Client: The target is a transcriptional regulator of the ArsR family, and the binder is an antibody Fv. Where do they meet?

Target: MTVIPALTPDQLSLLADAFRLLGDPTRLRIVMHCMDGPRSVGAIACELGLSQPLVSHHLRLLRTARLLRAVRQARHVFYTVSDHHISHMIADLAAHMAEKTTDQDAAQHP

Starting Fv: VH: QVQLVQSGAEVKKPGASVKVSCKASGYDFELFYIHWVRQAPGQGLEWMGYIWPRNGTTKYNEKFKGKATMTSDTSASTAYMELSSLRSDDTAVYYCARTFLVDHPFRYWGQGTTVTVSS VL: DIVMTQSPSTLSASVGDRVTITCKASQSIDNRLAWYQQKPGKAPKLLISDASILLSGVPSRFSGSGSGTEFTLTISSLQPDDFATYFCQQYRYLPLTFGQGTKLEIK

A model of the two together, with the target as the first chain:
Amino acid sequence: MTVIPALTPDQLSLLADAFRLLGDPTRLRIVMHCMDGPRSVGAIACELGLSQPLVSHHLRLLRTARLLRAVRQARHVFYTVSDHHISHMIADLAAHMAEKTTDQDAAQHP
Amino acid sequence: QVQLVQSGAEVKKPGASVKVSCKASGYDFELFYIHWVRQAPGQGLEWMGYIWPRNGTTKYNEKFKGKATMTSDTSASTAYMELSSLRSDDTAVYYCARTFLVDHPFRYWGQGTTVTVSS
Amino acid sequence: DIVMTQSPSTLSASVGDRVTITCKASQSIDNRLAWYQQKPGKAPKLLISDASILLSGVPSRFSGSGSGTEFTLTISSLQPDDFATYFCQQYRYLPLTFGQGTKLEIK
Repeated sequence: MTVIPALTPDQLSLLADAFRLLGDPTRLRIVMHCMDGPRSVGAIACELGLSQPLVSHHLRLLRTARLLRAVRQARHVFYTVSDHHISHMIADLAAHMAEKTTDQDAAQHP
Repeated sequence: QVQLVQSGAEVKKPGASVKVSCKASGYDFELFYIHWVRQAPGQGLEWMGYIWPRNGTTKYNEKFKGKATMTSDTSASTAYMELSSLRSDDTAVYYCARTFLVDHPFRYWGQGTTVTVSS
Repeated sequence: DIVMTQSPSTLSASVGDRVTITCKASQSIDNRLAWYQQKPGKAPKLLISDASILLSGVPSRFSGSGSGTEFTLTISSLQPDDFATYFCQQYRYLPLTFGQGTKLEIK
């Protein structure tokens, strides 16, 4: 029998804050881009069409909330999703939304 | 770093089958779509379909239904594409490619597997 | 299926030239268009996504424009490394489809 752990009020608050951060379309785009592969600030900014200061600001928020983590390789810092729990949740939701849209397009726009 | 390494070249006779592999590394294999793309000699690129390893869901280009079968083995971080009832016009290079969503462009490609079907 | 038509099929040019390759979709694909470069014996390399977004590490002499049904890839000053075959690809609708390719050759 698997028992779902009860969250403390503080843990529930942290969980709610994580969802609040992901609710921003720009931060969500950054997280999903980092799931596609480890990315530096410059690569994220270039490939998403955002300024580096804006990306750095969002990365700081996402790292503090433990949604992303920084990995050093030589003189470069790359960002990736913190763990499997986060990446599985985002991938499942993203796939759900993409499949729903594709089904809609196939039914209405053959 | 994301890598897709495909199995080596194959030479087959008409009527045989072939199974091409695409071994992934540097990322969480089950969370990303693997697409297969065909390129006949001197020709353009044709999308064959995809598999989502997390749950095994596949989608085939209608042109390749009945010809191609896409599978995956998450424990080996490997996707497979089997071509059945080979004909000389199945001679091509077959690529795997990875995307996060079905409708994304292909940033990460395998090196390609040449399948030659001699008549 | 969305038919992607590239022109020209073959383009001869010299180092330093400005070249433009066109890609037309049989119906609107919004901006969901990618450009790839392919050299013999190699997998395609993604250069541009969403019609105009240059991927990190791709030289700035490459640019893309267009939306709807007409798209262009421009190389502002050809370099020796740019002689290759170029493909466009739409990713708005399934099945995903590619243009027939444009071979860019030395004059």

Consultant: The site is mostly helical. It mixes the target's nonpolar M32, M35, A91 and A95 with acidic D36, E47 and D92, along with R39 and H88. All structures and binding effects here are computed, not measured. Numbering runs sequentially along each chain, without an antibody scheme.

Client: Each round is compared with the best design so far, the parent sequence. What does R to Y at position 54 of VH, in CDR-H2, do?

Consultant: Predicted affinity falls. VH R54 lies against the target's H88 and D92, forming a salt bridge with the latter. The tyrosine variant has no reliable pose, so the lost charge pair is an inferred cause.

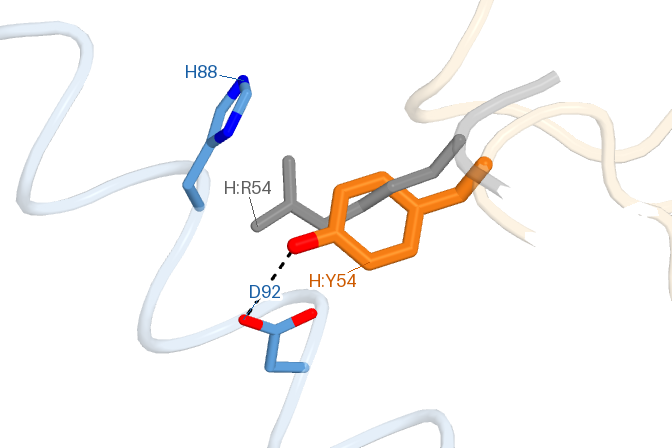
R to Y at VH position 54 near target H88 and D92, with the old side chain gray, the new one orange and target residues blue. Throughout, dashed lines are the polar contacts of just the one model drawn; the text counts only contacts that most of the models share.

Client: And R to N at position 54 of VH?

Consultant: This is also computed to be unfavorable, with an uncertain pose. Asparagine, like tyrosine, can hydrogen bond but is neutral, which suggests that target D92 needs a positive partner.

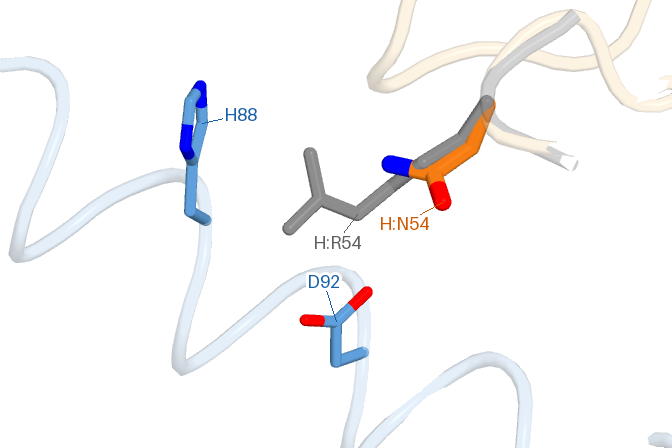
R to N at VH position 54, overlaid on the parent pose near target H88 and D92.

Client: What about Y to F at position 108 of VH, in CDR-H3?

Consultant: The replacement is predicted to be harmful. The tyrosine rests on target D36 and hydrogen bonds to target R39. The variant cannot be placed confidently, but phenylalanine lacks the hydroxyl that probably makes that bond.

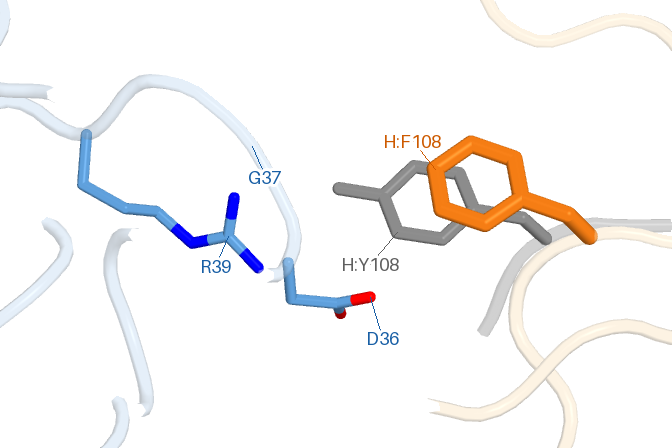
Y to F at VH position 108, with target D36, G37 and R39.

Client: How does D to F at position 28 of VH, in CDR-H1, fare?

Consultant: It lowers predicted affinity. The aspartate hydrogen bonds to target H88, which a phenyl ring cannot do in the same way. That is a plausible cause, though no dependable pose confirms it.

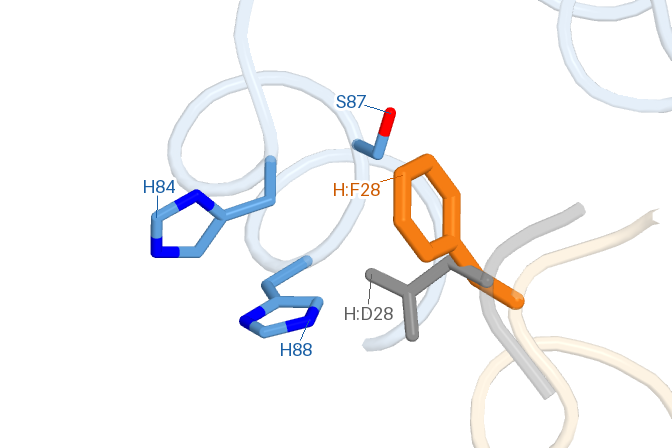
D to F at VH position 28, with target H84, S87 and H88.

Client: In the same loop, what of L to G at position 31 of VH?

Consultant: It is computed to be unfavorable. Leucine sits against the target's S87, H88 and A91, while the variant's placement is unresolved. Glycine presumably gives up that packing and may loosen the loop.

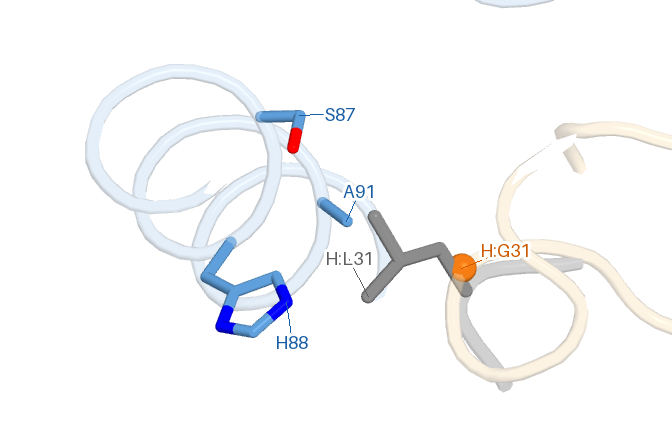
L to G at VH position 31, overlaid on the parent pose near target S87, H88 and A91.

Client: And R to E at position 98 of VH, in CDR-H3?

Consultant: Predicted affinity falls. The arginine holds target D36 through packing, a salt bridge and a hydrogen bond to its backbone. No trustworthy pose emerges for glutamate, which would probably repel that aspartate.

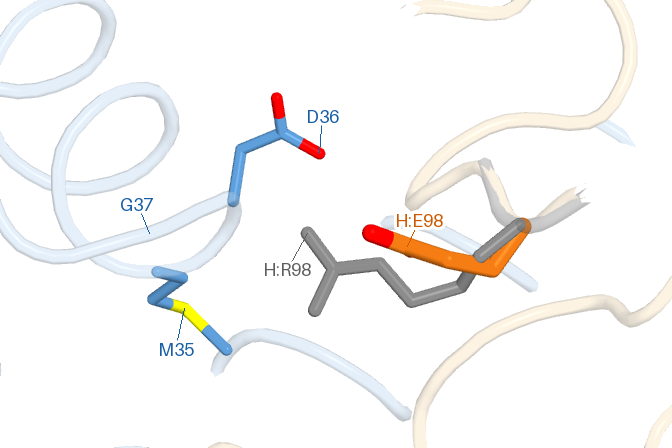
R to E at VH position 98, overlaid on the parent pose near target M35, D36 and G37.

Client: What happens with Y to F at position 93 of VL, in CDR-L3?

Consultant: It is predicted to be harmless but brings no gain, so it is not kept. The tyrosine has no consistent target contact in this parent, and phenylalanine only grazes target H109. The hydroxyl appears to matter little.

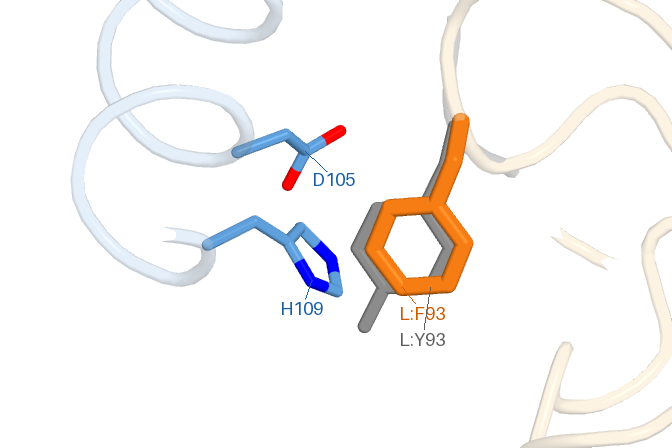
Y to F at VL position 93, with target D105 and H109.

Client: Next door, what about L to M at position 94 of VL?

Consultant: Predicted affinity is about the same. Neither side chain stays in contact with the target, which may explain the indifference. The starting design remains the parent sequence.

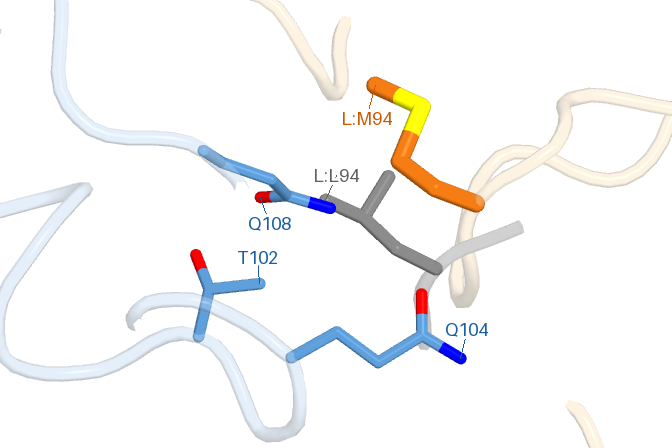
L to M at VL position 94, with target T102, Q104 and Q108.

Client: How about T to K at position 57 of VH, in CDR-H2?

Consultant: Predicted affinity rises, and this becomes the parent sequence. Threonine has no lasting contact with the target, whereas lysine forms a salt bridge with target E99. Its length and positive charge seem to bring another acidic residue within reach.

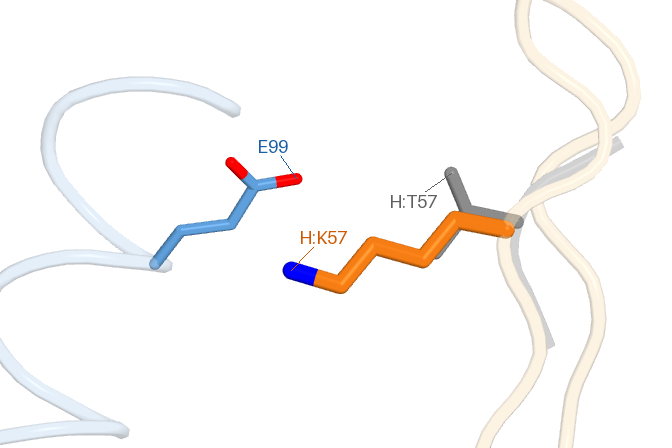
T to K at VH position 57, with target E99.

Client: What does F to L at position 100 of VH, in CDR-H3, do?

Consultant: It is predicted to be helpful and is carried forward with VH K57. Phenylalanine touches the target's M32, M35, A91 and A94, while leucine keeps just the methionines. Losing contacts does not itself explain a gain; perhaps the smaller side chain fits more comfortably.

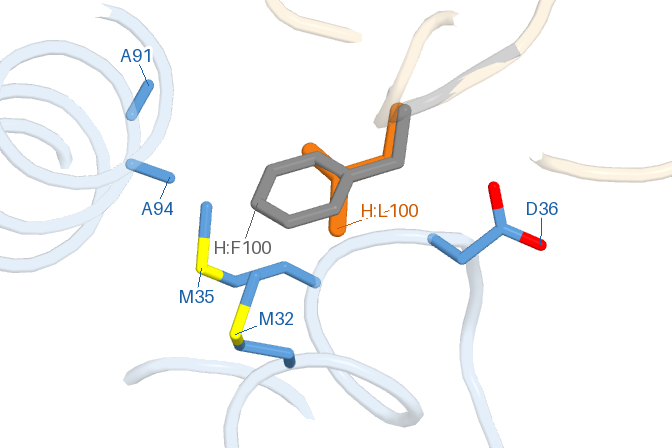
F to L at VH position 100, with target M32, M35, D36, A91 and A94.

Client: This round has Y to W at position 108 of VH. What is the result?

Consultant: It is computed to be unfavorable. Tyrosine's hydrogen bond to target R39 gives way to one from tryptophan to the backbone of target D36. Together with the phenylalanine result, this suggests that the hydroxyl matters beyond the aromatic ring.

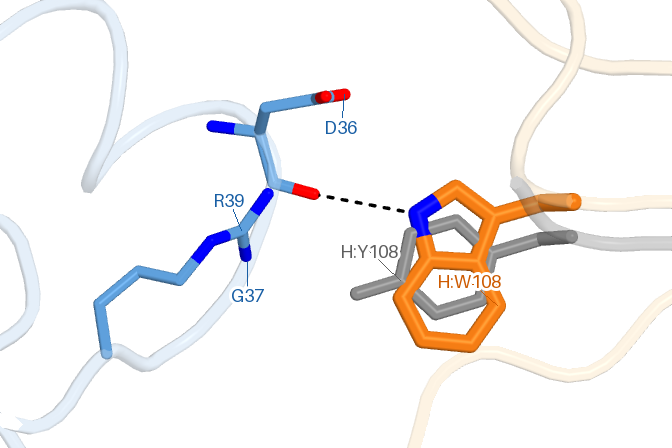
Y to W at VH position 108, with target D36, G37 and R39.

Client: And R to K at position 107 of VH, also in CDR-H3?

Consultant: Predicted affinity falls. Arginine forms a salt bridge with target E47 despite lying near the positive target R39. Lysine loses the bridge and stays near R39, apparently keeping the repulsion without the compensation.

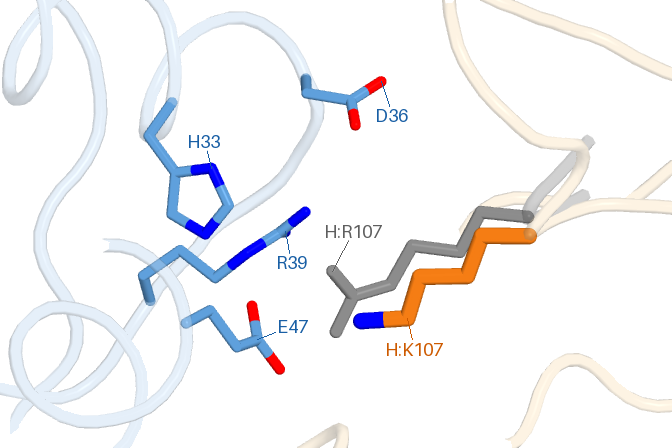
R to K at VH position 107, with target H33, D36, R39 and E47.

Client: What about R to D at position 107 of VH?

Consultant: That is predicted to be very harmful, and the binding pose becomes uncertain. An acid might seem to suit target R39, but it cannot replace the salt bridge to target E47 and may repel that residue instead.

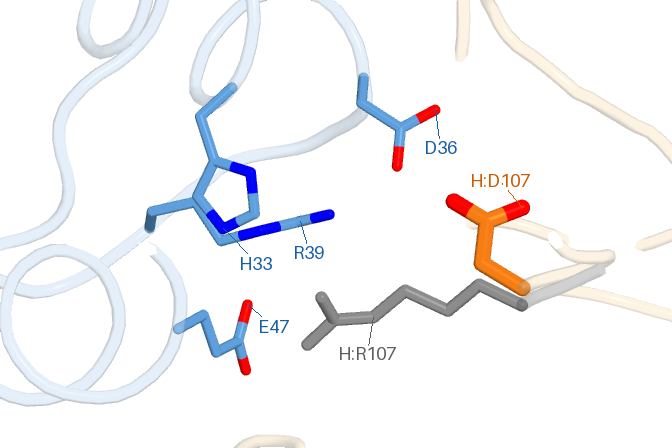
R to D at VH position 107, overlaid on the parent pose near target H33, D36, R39 and E47.

Client: How does L to Y at position 31 of VH fare?

Consultant: The computed effect is neutral, so leucine stays. Tyrosine keeps the packing against target H88 and A91 but not S87, and VH R54 loses its packing against target D92. The ring seems to be accommodated without net benefit.

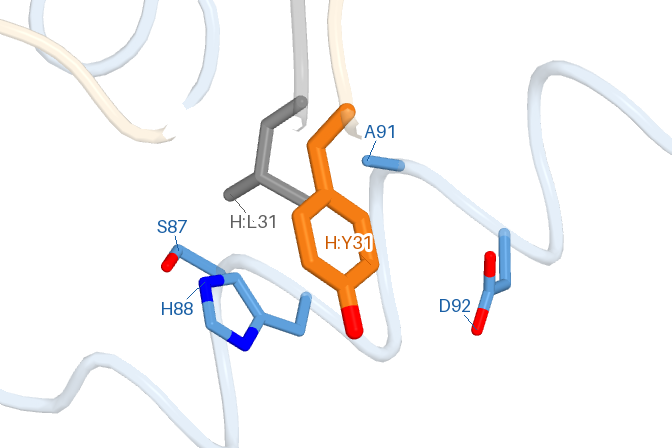
L to Y at VH position 31, with target S87, H88, A91 and D92.

Client: And L to R at position 100 of VH?

Consultant: The replacement is computed to be unfavorable. Arginine retains target M35, loses M32 and adds a salt bridge to D36, while the pose shifts. VH Y33 now meets target A95 and E99, and VH W52 meets A91. However, VH D28 loses its hydrogen bond to target H88, VH L31 leaves A91, and VH F32 leaves M35. Putting a charge against a nonpolar patch seems to disturb more than the new contacts repay.

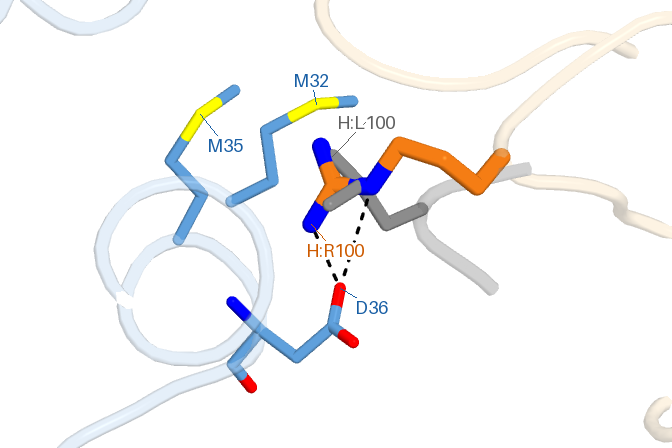
L to R at VH position 100, with target M32, M35 and D36.

Client: What of L to I at position 31 of VH?

Consultant: It is computed to be favorable and joins the parent sequence. Isoleucine touches target S87, H88 and A91 just as leucine does, and VH W52 gains packing against A91. Branching nearer the backbone may adjust the local fit, though the contacts alone do not establish that.

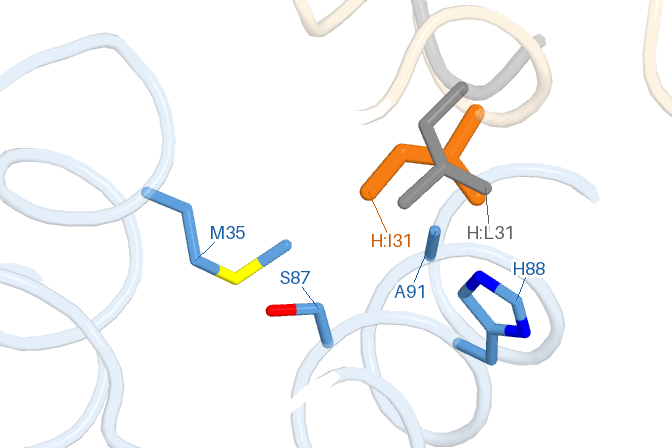
L to I at VH position 31, with target M35, S87, H88 and A91.

Client: What happens with F to H at position 32 of VH, in CDR-H1?

Consultant: Predicted affinity holds steady, and phenylalanine is retained. Both rings lie against target D36. Histidine exchanges packing against target M35 for a hydrogen bond to its backbone, seemingly an even trade.

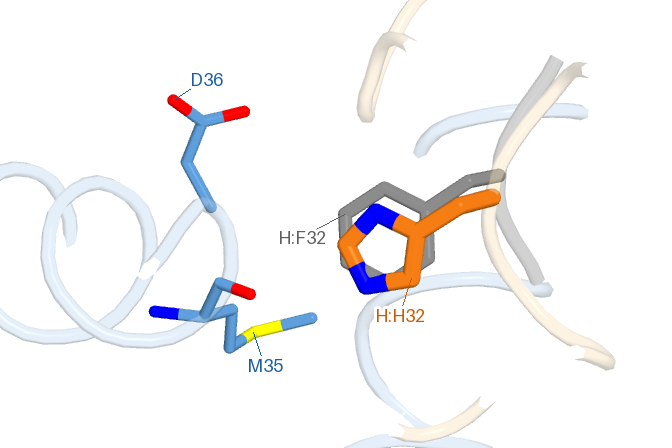
F to H at VH position 32, with target M35 and D36.

Client: And I to V at position 53 of VL, in CDR-L2?

Consultant: It is predicted to be harmless, with no advantage, and is not adopted. Both residues rest against target E47, so isoleucine's extra carbon appears dispensable.

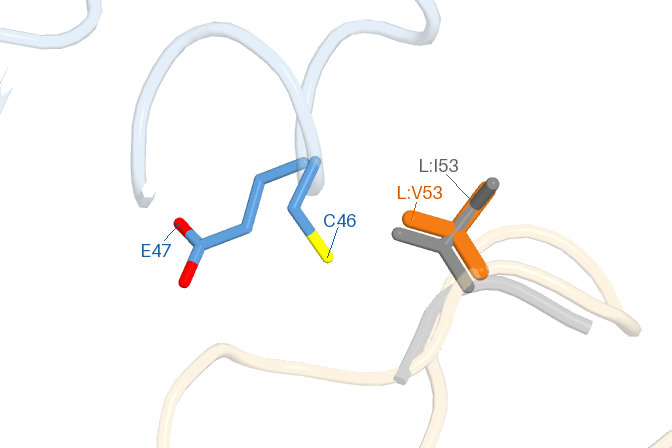
I to V at VL position 53, with target C46 and E47.

Client: Which design is best overall?

Consultant: The one with three VH replacements: T to K at position 57, F to L at position 100 and L to I at position 31. Its predicted affinity is far above the start's, and its interface is modelled with moderate confidence.

Final Fv: VH: QVQLVQSGAEVKKPGASVKVSCKASGYDFEIFYIHWVRQAPGQGLEWMGYIWPRNGKTKYNEKFKGKATMTSDTSASTAYMELSSLRSDDTAVYYCARTLLVDHPFRYWGQGTTVTVSS VL: DIVMTQSPSTLSASVGDRVTITCKASQSIDNRLAWYQQKPGKAPKLLISDASILLSGVPSRFSGSGSGTEFTLTISSLQPDDFATYFCQQYRYLPLTFGQGTKLEIK

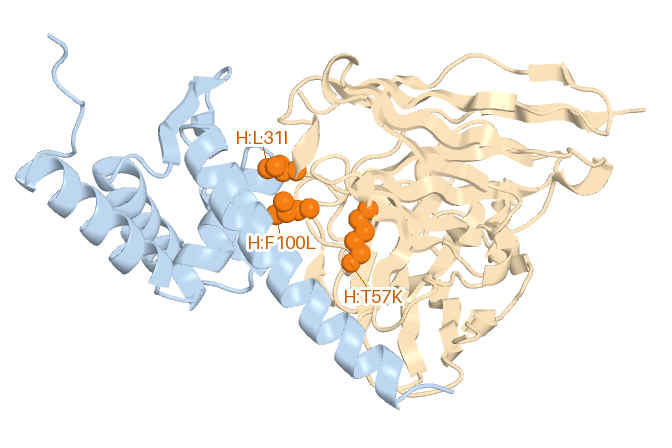
The final complex, with the target pale blue, the binder pale orange and side chains that differ from the start as orange spheres.

Client: So what does this target want from a binder?

Consultant: The predictions favor an interface carried mainly by VH, with positive side chains reaching the target's acids: R54 to D92, K57 to E99, R98 to D36 and R107 to E47. They also favor hydrogen bonds from VH D28 to target H84 and H88, and from VH Y108 to target R39.

For packing, medium-sized aliphatic residues do best among those tried: VH I31 against target S87, H88 and A91, and VH L100 against target M32 and M35. VH position 32 and VL positions 53, 93 and 94 tolerate the modest replacements examined.

In VH, the predictions argue against removing or reversing the arginine charges, or using phenylalanine at 28, glycine at 31 or arginine at 100. Even similar residues, such as lysine at 107 or another aromatic at 108, are best avoided where a polar contact seems to depend on the exact side chain.